# Substitutions in a minibinder against a DUF4262 protein

The starting design was an 84-residue minibinder set against a DUF4262 domain-containing protein from Micrococcaceae. All structures and binding changes described here were computed, not measured.

Target sequence, possibly one domain of the protein: MCLQCDGWSAAEVERHINNLIEQHGWAFQYVEDPNPRRRFGYTMGLTKRGEPEFLVRGLDMADTNKMFSGFVSAVLDRREHFDNGHTANWVDGRLLYFSTMRGATKYALGAYARYGHGTRVLEIHFMDREVPPVTPALRFNPVSTPAGYGPAAARKRWEQEA

Starting binder sequence: MILPVELEFHNGEIRRYNAELEDEHLEEMKKAVYEWYGDIPEDDAYNIVEMMVIMHIHKMASKLSDIIKKVTVAGHSLDAEKLR

Co-folded model of the target and the binder:
């Protein structure tokens, strides 16, 4: 919902968001874009409870709201905690992955305006999300691994696969 | 870009690697990201490449889920069989 598109002042939008947070414990902002890949949403209000805010890209507003409502309910109603590296399942069974978002200050503007640099943002990813079709050329350099430890076949397959 | 990787095998043994993406490949991947998403902040392009690398490593590990139990990439842990 774009209240500023309907002629609301920044102050009126801010008051409305504050009221939603007071009433429900949270609110979210959705950011439209002609390119579906650039669309995103983020939550506000969870920082007050010491929890990270959520951000997701590439969904429409309805699905963004549905996803946030589910995870926020887990946090606020069921006292669950999410952090970097956690996983979950979407309603259709697809695997989701939570990652600390560097540079979130350029996206979750409303959250940072409210909570400052104490704001943490977890980006929610579909593990099968569409990404640019380019394969990383990676080199795996062993780190202080004693010789002869671990299944030799697994080491060979991993190193060959790399 | 260098990301720490930890493989936990089903027998409990652990192996650690540094996954290295050389700077010229990082720049090539950032170009692909800019082509895909358009004008985005530099920090975001870097984040997207990093997440692409993390996801790629997890997919590599899932091919070996019969031997690898869990993979941690830059603090992102996942049981290898979850991506099968």
């Amino acid at each position: 919902m774009c209240l500023q598109c309907d002629g609301w002042s920044a102050a009126e939008v801010e008051r409305h968001i504050n009221n939603l947070i007071e009433q429900h414990g949270w609110a979210f902002q959705y950011v439209e874009d002609p390119n579906p890949r650039r669309r995103f949403g983020y939550t506000m209000g969870l920082t007050k409870r010491g929890e990270p805010e959520f951000l997701v890209r590439g969904l429409d507003m309805a699905d963004t709201n549905k996803m946030f409502s589910g995870f926020v309910s887990a946090v606020l109603d069921r006292r669950e905690h999410f952090d970097n590296g956690h996983t979950a399942n979407w309603v259709d069974g697809r695997l989701l992955y939570f990652s600390t978002m560097r540079g979130a200050t350029k996206y979750a503007l409303g959250a940072y305006a409210r909570y400052g640099h104490g704001t943490r943002v977890l980006e929610i990813h579909f593990m099968d999300r569409e990404v640019p079709p380019v394969t990383p050329a990676l080199r795996f350099n062993p780190v202080s691994t004693p010789a002869g430890y671990g299944p030799a076949a697994a080491r060979k397959r991993w190193e060959q696969e790399a | 870009m260098i990301l720490p990787v930890e493989l936990e095998f089903h027998n409990g043994e652990i192996r650690r690697y540094n996954a290295e993406l050389e700077d010229e490949h990082l720049e090539e991947m950032k170009k692909a990201v800019y082509e895909w998403y358009g004008d985005i902040p530099e920090d975001d392009a870097y984040n997207i490449v990093e997440m692409m690398v993390i996801m790629h490593i997890h997919k590599m590990a899932s091919k070996l889920s019969d031997i690898i139990k869990k993979v941690t990439v830059a603090g992102h842990s996942l049981d290898a069989e979850k991506l099968r």

The binder's second strand paired with the target, with binder R16, N18 and E20 forming backbone hydrogen bonds to target V143, N141 and R139. Nearby, binder L7, Y17, I57, M60 and L64 clustered around target W158. On the first helix, binder W36 lay against target R37 and E130 through P133. On the second, binder D44, N47 and E50 made polar contacts with target R57, Y107 and R102. Binder H76, on the fourth strand, rested on target Y97.

Each variant was built on, and compared with, the incumbent, the best design so far.

## 1. V5F/M55D

V5F/M55D was predicted to be neutral for binding relative to the starting design. On the binder's first strand, F5 leaned on target F140 and W158, which valine had only grazed. On its second helix, D55 traded packing against target H125, M127 and R129 for a hydrogen bond to Y97 and a salt bridge to R129. Neither substitution was kept.

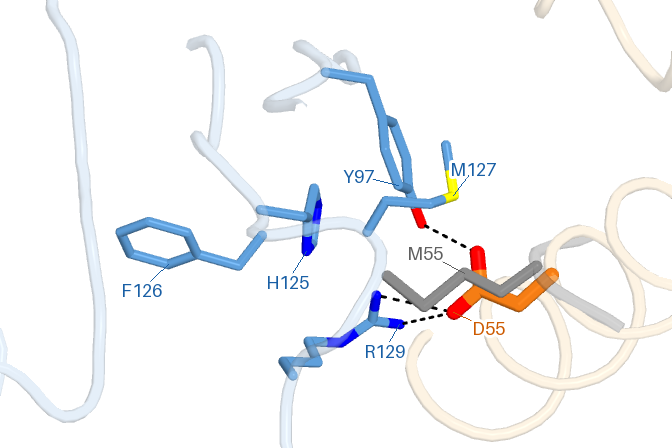
M55D beside target Y97, H125, M127 and R129, with the old side chain gray, the new one orange and target residues blue. Only one of the repeated predictions is pictured each time, with dashes for its possible hydrogen bonds; the description keeps to bonds found in a majority of the models.

## 2. E20S/A32K

The E20S/A32K variant was modelled to bind about as well as the incumbent and was dropped. Binder S20 lost the hydrogen bond to target N141 but kept its backbone pairing with R139, which may be what mattered. On the first helix, binder K32 touched target V134 as alanine had.

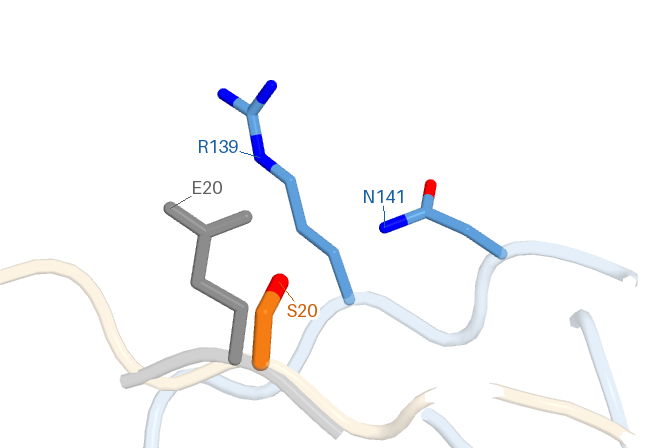
E20S with target R139 and N141.

## 3. R15S/G38Q

Computed binding after R15S/G38Q was about the same, so the incumbent stood. Binder S15 removed a positive charge beside target R155 but gave up hydrogen bonds to the backbone of target P146 and Y149, effects that may have cancelled. In a binder loop, Q38 gained a backbone hydrogen bond to target R38 while binder Y37 lost one.

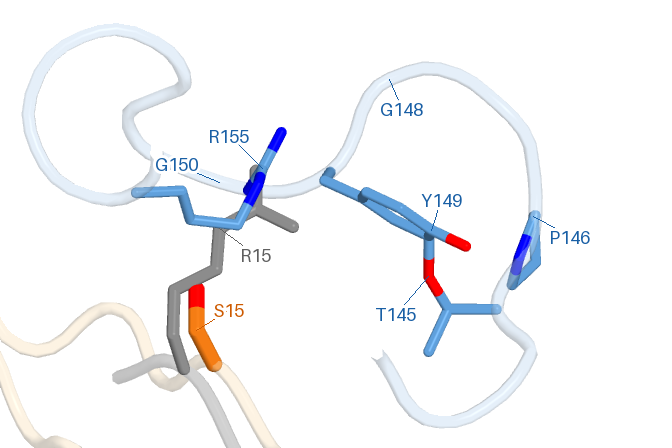
R15S with target P146, Y149 and R155.

## 4. R15L/Y17M

For R15L/Y17M, the predicted outcome was no appreciable change in affinity. Binder L15 also shed the like charge and hydrogen bonds, leaving only glancing contacts. Binder M17 still covered target F140, P142 and W158, though not N141, suggesting that a flexible hydrophobic chain could stand in for the ring. The pair was not retained.

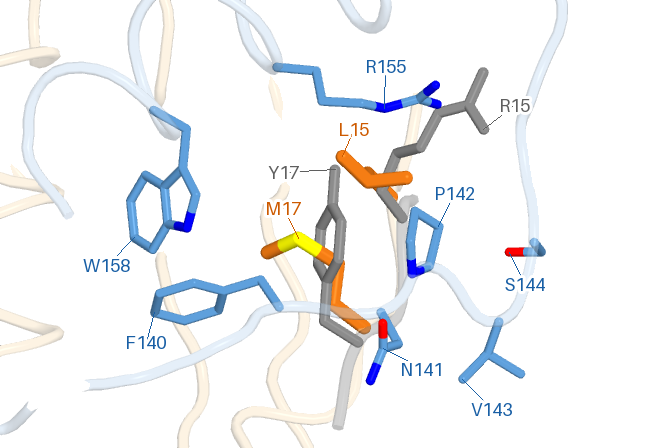
Y17M and R15L with target F140, P142, R155 and W158.

## 5. L64F/H76F

The L64F/H76F variant's predicted affinity was higher than the incumbent's. On the second helix, binder F64 kept leucine's contacts with target R157 and W158 and reached E161. Binder F76 lost histidine's hydrogen bond to target Y97 but still packed against G85, Y97 and S99, adding N84 and F98. Broader packing by the phenyl rings plausibly helped, although neither substitution was tested alone. This variant became the incumbent.

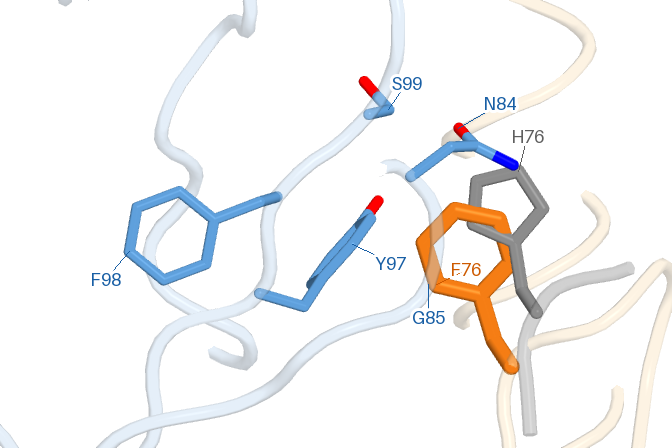
H76F with target N84, G85, Y97, F98 and S99.

## 6. N18T/D43E/M55K

As a result of N18T/D43E/M55K, predicted affinity was neither gained nor lost. Binder T18 stayed paired with target N141 but left V143, and the longer E43, on the binder's second helix, settled against target G103. Binder K55 kept target M127 and exchanged packing on Y97, R129 and V131 for hydrogen bonds to the F126 and R129 backbone. Binder Y37 lost its own bond to R129. None of the three was kept.

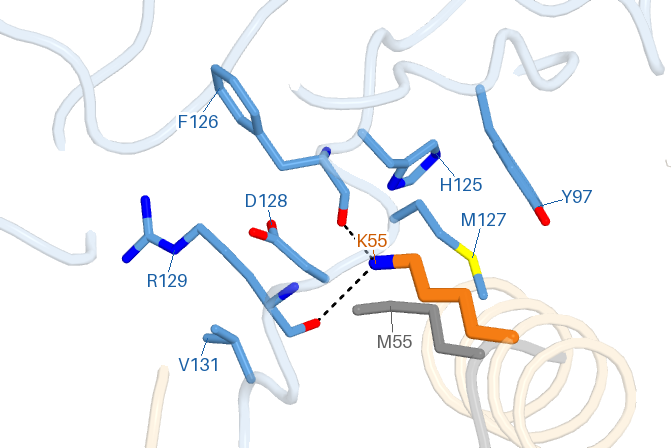
M55K with target Y97, F126, M127 and R129.

## 7. N18T/M55K

N18T/M55K was expected to be neutral for binding and was set aside. Both binder residues made the same contacts as in the previous variant, so D43E seemed to have contributed little there. Lysine's ammonium group suits backbone carbonyls, but the new bonds may only have repaid the lost contacts.

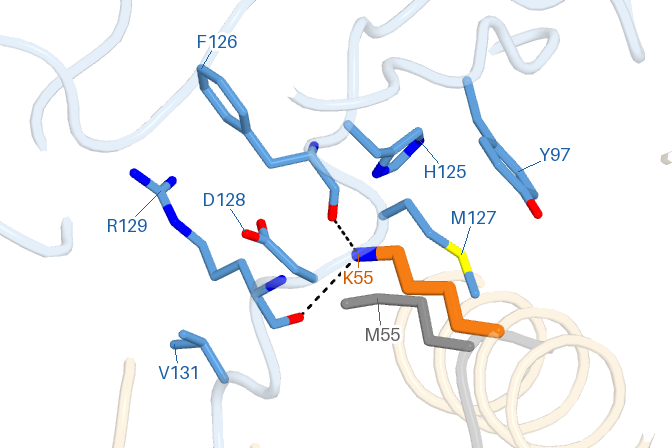
M55K beside target H125 through R129.

## 8. R16G/D39E

The R16G/D39E variant was predicted to bind about equally well, leaving the incumbent in place. Binder G16 still paired with target V143, and binder loop residue E39 kept the backbone hydrogen bond to target R38. Both contacts used the binder's main chain, which probably explains the tolerance.

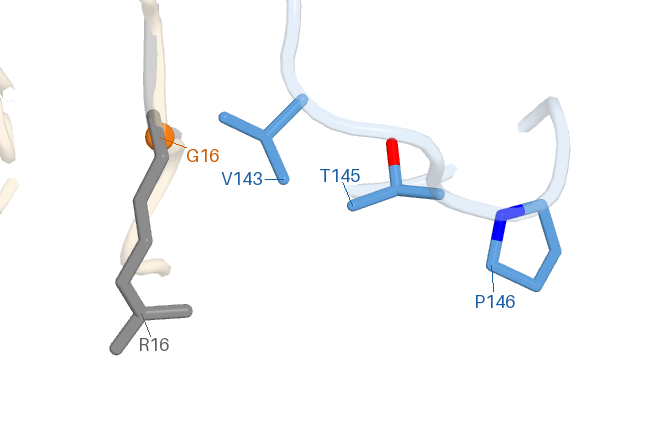
R16G with target V143, T145 and P146.

## 9. Y37E/M51F

Modelled binding after Y37E/M51F was weaker, and the variant was rejected. On the first helix, binder E37 formed a salt bridge with target R37 but lost tyrosine's packing against R37 and P132 and its hydrogen bond to R129. On the second, binder F51 swapped target H125 for M127, while neighbouring binder residues M55 and H58 lost some packing. Either the missing tyrosine or the rigid ring replacing methionine could have been responsible.

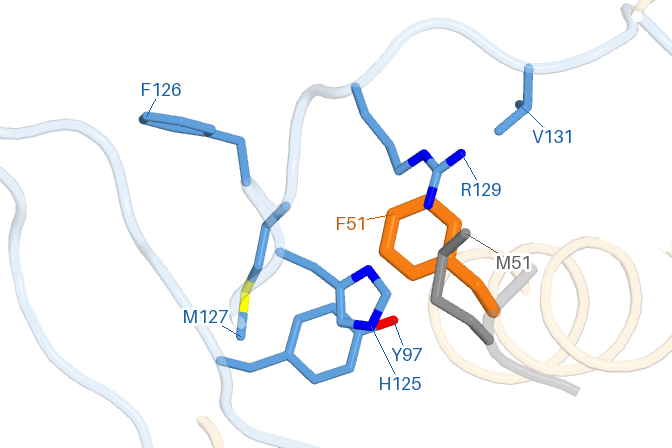
M51F with target Y97, H125, M127, R129 and V131.

## 10. D43E/D66N

For D43E/D66N, the prediction was essentially unchanged affinity. Binder E43 rested on target R102, which aspartate had only brushed. Neutralizing binder loop residue D66 removed its salt bridge to target R157, so that ion pair appeared dispensable here. Neither substitution was carried forward.

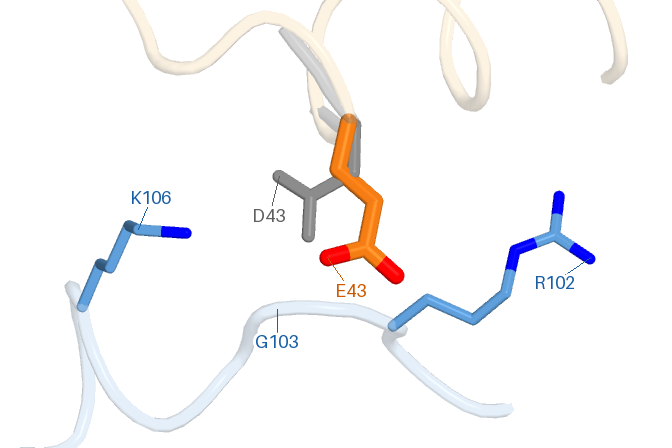
D43E with target R102, G103 and K106.

## 11. N18T/E28R/M55K

The N18T/E28R/M55K variant's computed affinity seemed level with that of the incumbent, which stayed. Binder position 28, on the first helix, made no lasting target contact with either charge. Binder T18 and K55 behaved as before, and a new salt bridge between binder K59 and target E130 brought no evident net benefit.

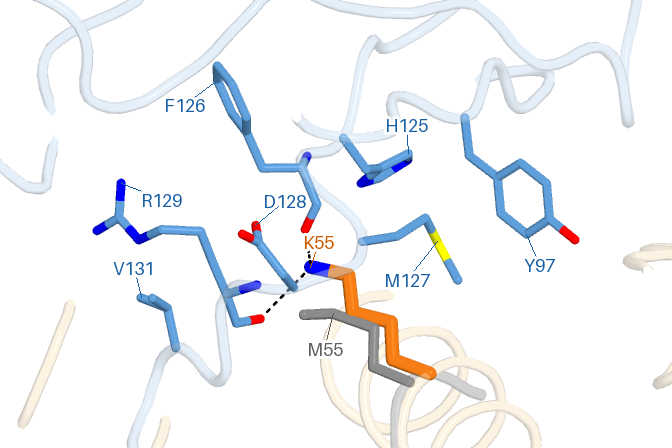
M55K with target F126, M127, R129 and V131.

## 12. W36D/Y37E/P41N

As a result of W36D/Y37E/P41N, a great deal of predicted affinity was lost. In the incumbent, binder W36 and Y37 had together covered target R37 and E130 through P133, while binder loop residue P41 lay against target K106 and Y107. The variant could not be placed reliably on the target, so its contacts were unknown. Replacing two large rings and a proline with small polar groups probably stripped away important packing. It was discarded.

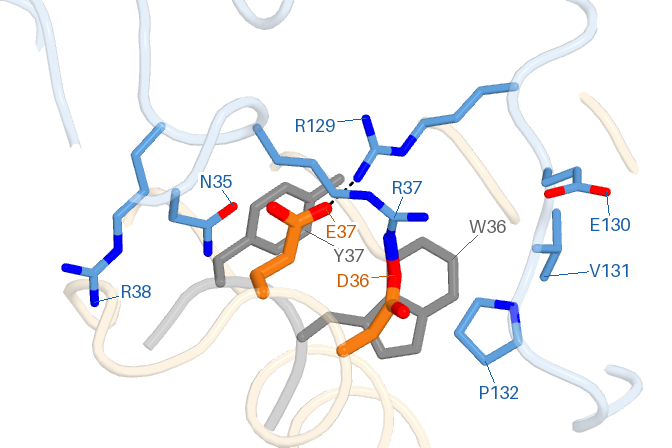
W36D and Y37E with target R37, R38 and R129 through P132.

## 13. N18R/W36Y/N47E

N18R/W36Y/N47E was predicted to be detrimental to binding and was not kept. Binder R18 held the strand pairing but lost target V143. The smaller ring of binder Y36 no longer reached target E130 or P133. Binder E47 lost the hydrogen bond to target R102's side chain and, despite its charge, formed no salt bridge. Reduced coverage at position 36 would fit the previous variant, but the cause was not isolated.

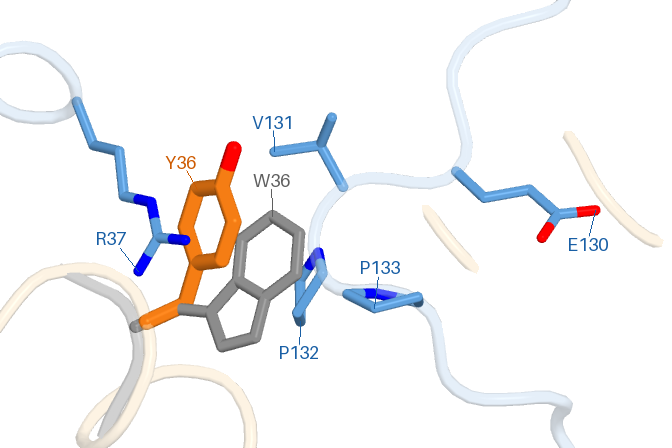
W36Y with target R37 and E130 through P133.

## 14. H25D/E42D/M55K

The H25D/E42D/M55K variant was modelled to bind better and became the incumbent. On the first helix, binder D25 largely withdrew from target A137, while position 42, on the second, had no stable contact before or after. Binder K55 bonded to the backbone of target F126 and lay against M127, and binder H58 gained packing and a hydrogen bond with target Y97.

Similar contacts had appeared in variant 6 without benefit, so they did not explain the gain. The earlier M55K variants had all carried N18T, and either its absence or the two new aspartates might have mattered.

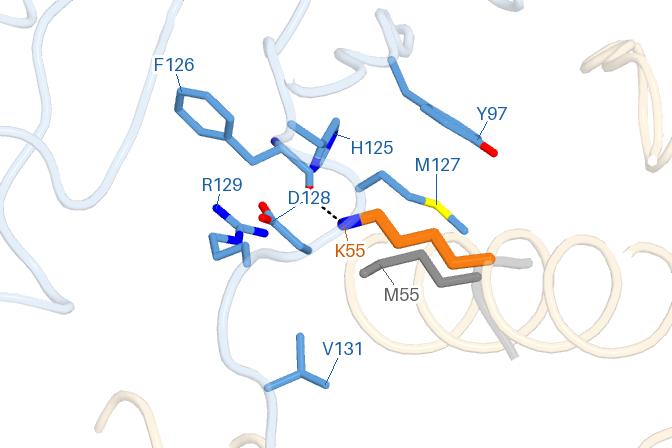
M55K with target Y97, F126, M127 and V131.

## 15. L7Y/D44Q/F76R

Predicted binding after L7Y/D44Q/F76R was far weaker, and the variant was rejected. On the first strand, binder Y7 still touched target W158. Binder Q44 remained against target R57 but lost the salt bridge, along with the hydrogen bond and packing to target Y107. Binder R76 left the surface around target Y97 and merely skimmed N84 and T100. The losses at 44 and 76 were the likelier causes, though their shares could not be separated.

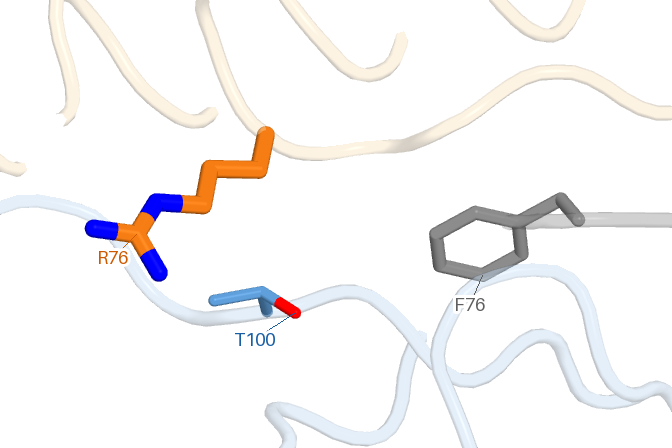
F76R near target T100, with the old binder laid onto the new pose.

## The best design

The best design came from variant 14. It carried H25D/E42D/M55K/L64F/H76F and was predicted to bind better than the start, with a confidently modelled interface.

Final binder sequence: MILPVELEFHNGEIRRYNAELEDEDLEEMKKAVYEWYGDIPDDDAYNIVEMMVIKHIHKMASKFSDIIKKVTVAGFSLDAEKLR

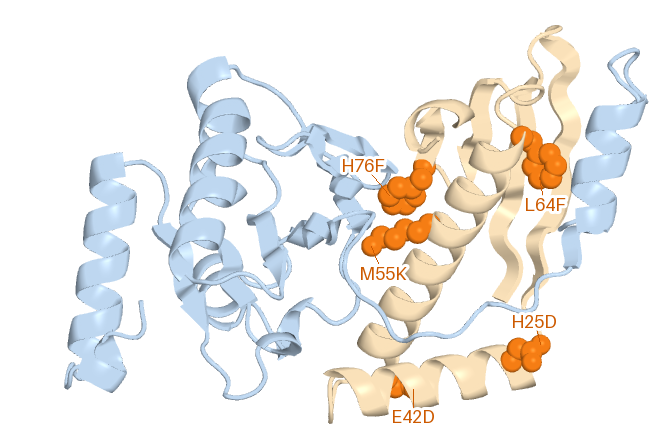
The whole final complex, with the target pale blue, the binder pale orange and side chains that differ from the start as orange spheres.

## What this target wants

The predictions favored broad aromatic packing: binder F64 beside target W158, binder F76 over target Y97, and binder W36 and Y37 against target R37, with the tryptophan extending to P133. They also favored keeping an acidic D44 on the binder opposite target R57, along with binder N47 and the flexible M51. These preferences were all inferred from grouped substitutions.

The binder's second strand kept its backbone pairing through side-chain changes at 16, 18 and 20. Binder position 55 accommodated methionine, aspartate or lysine, with lysine in the best design.

The predictions disfavored combinations that shrank W36 or put charges in place of the binder's rings at 36, 37 or 76. Even beside target arginines, added acidic groups did not appear to make up for lost packing.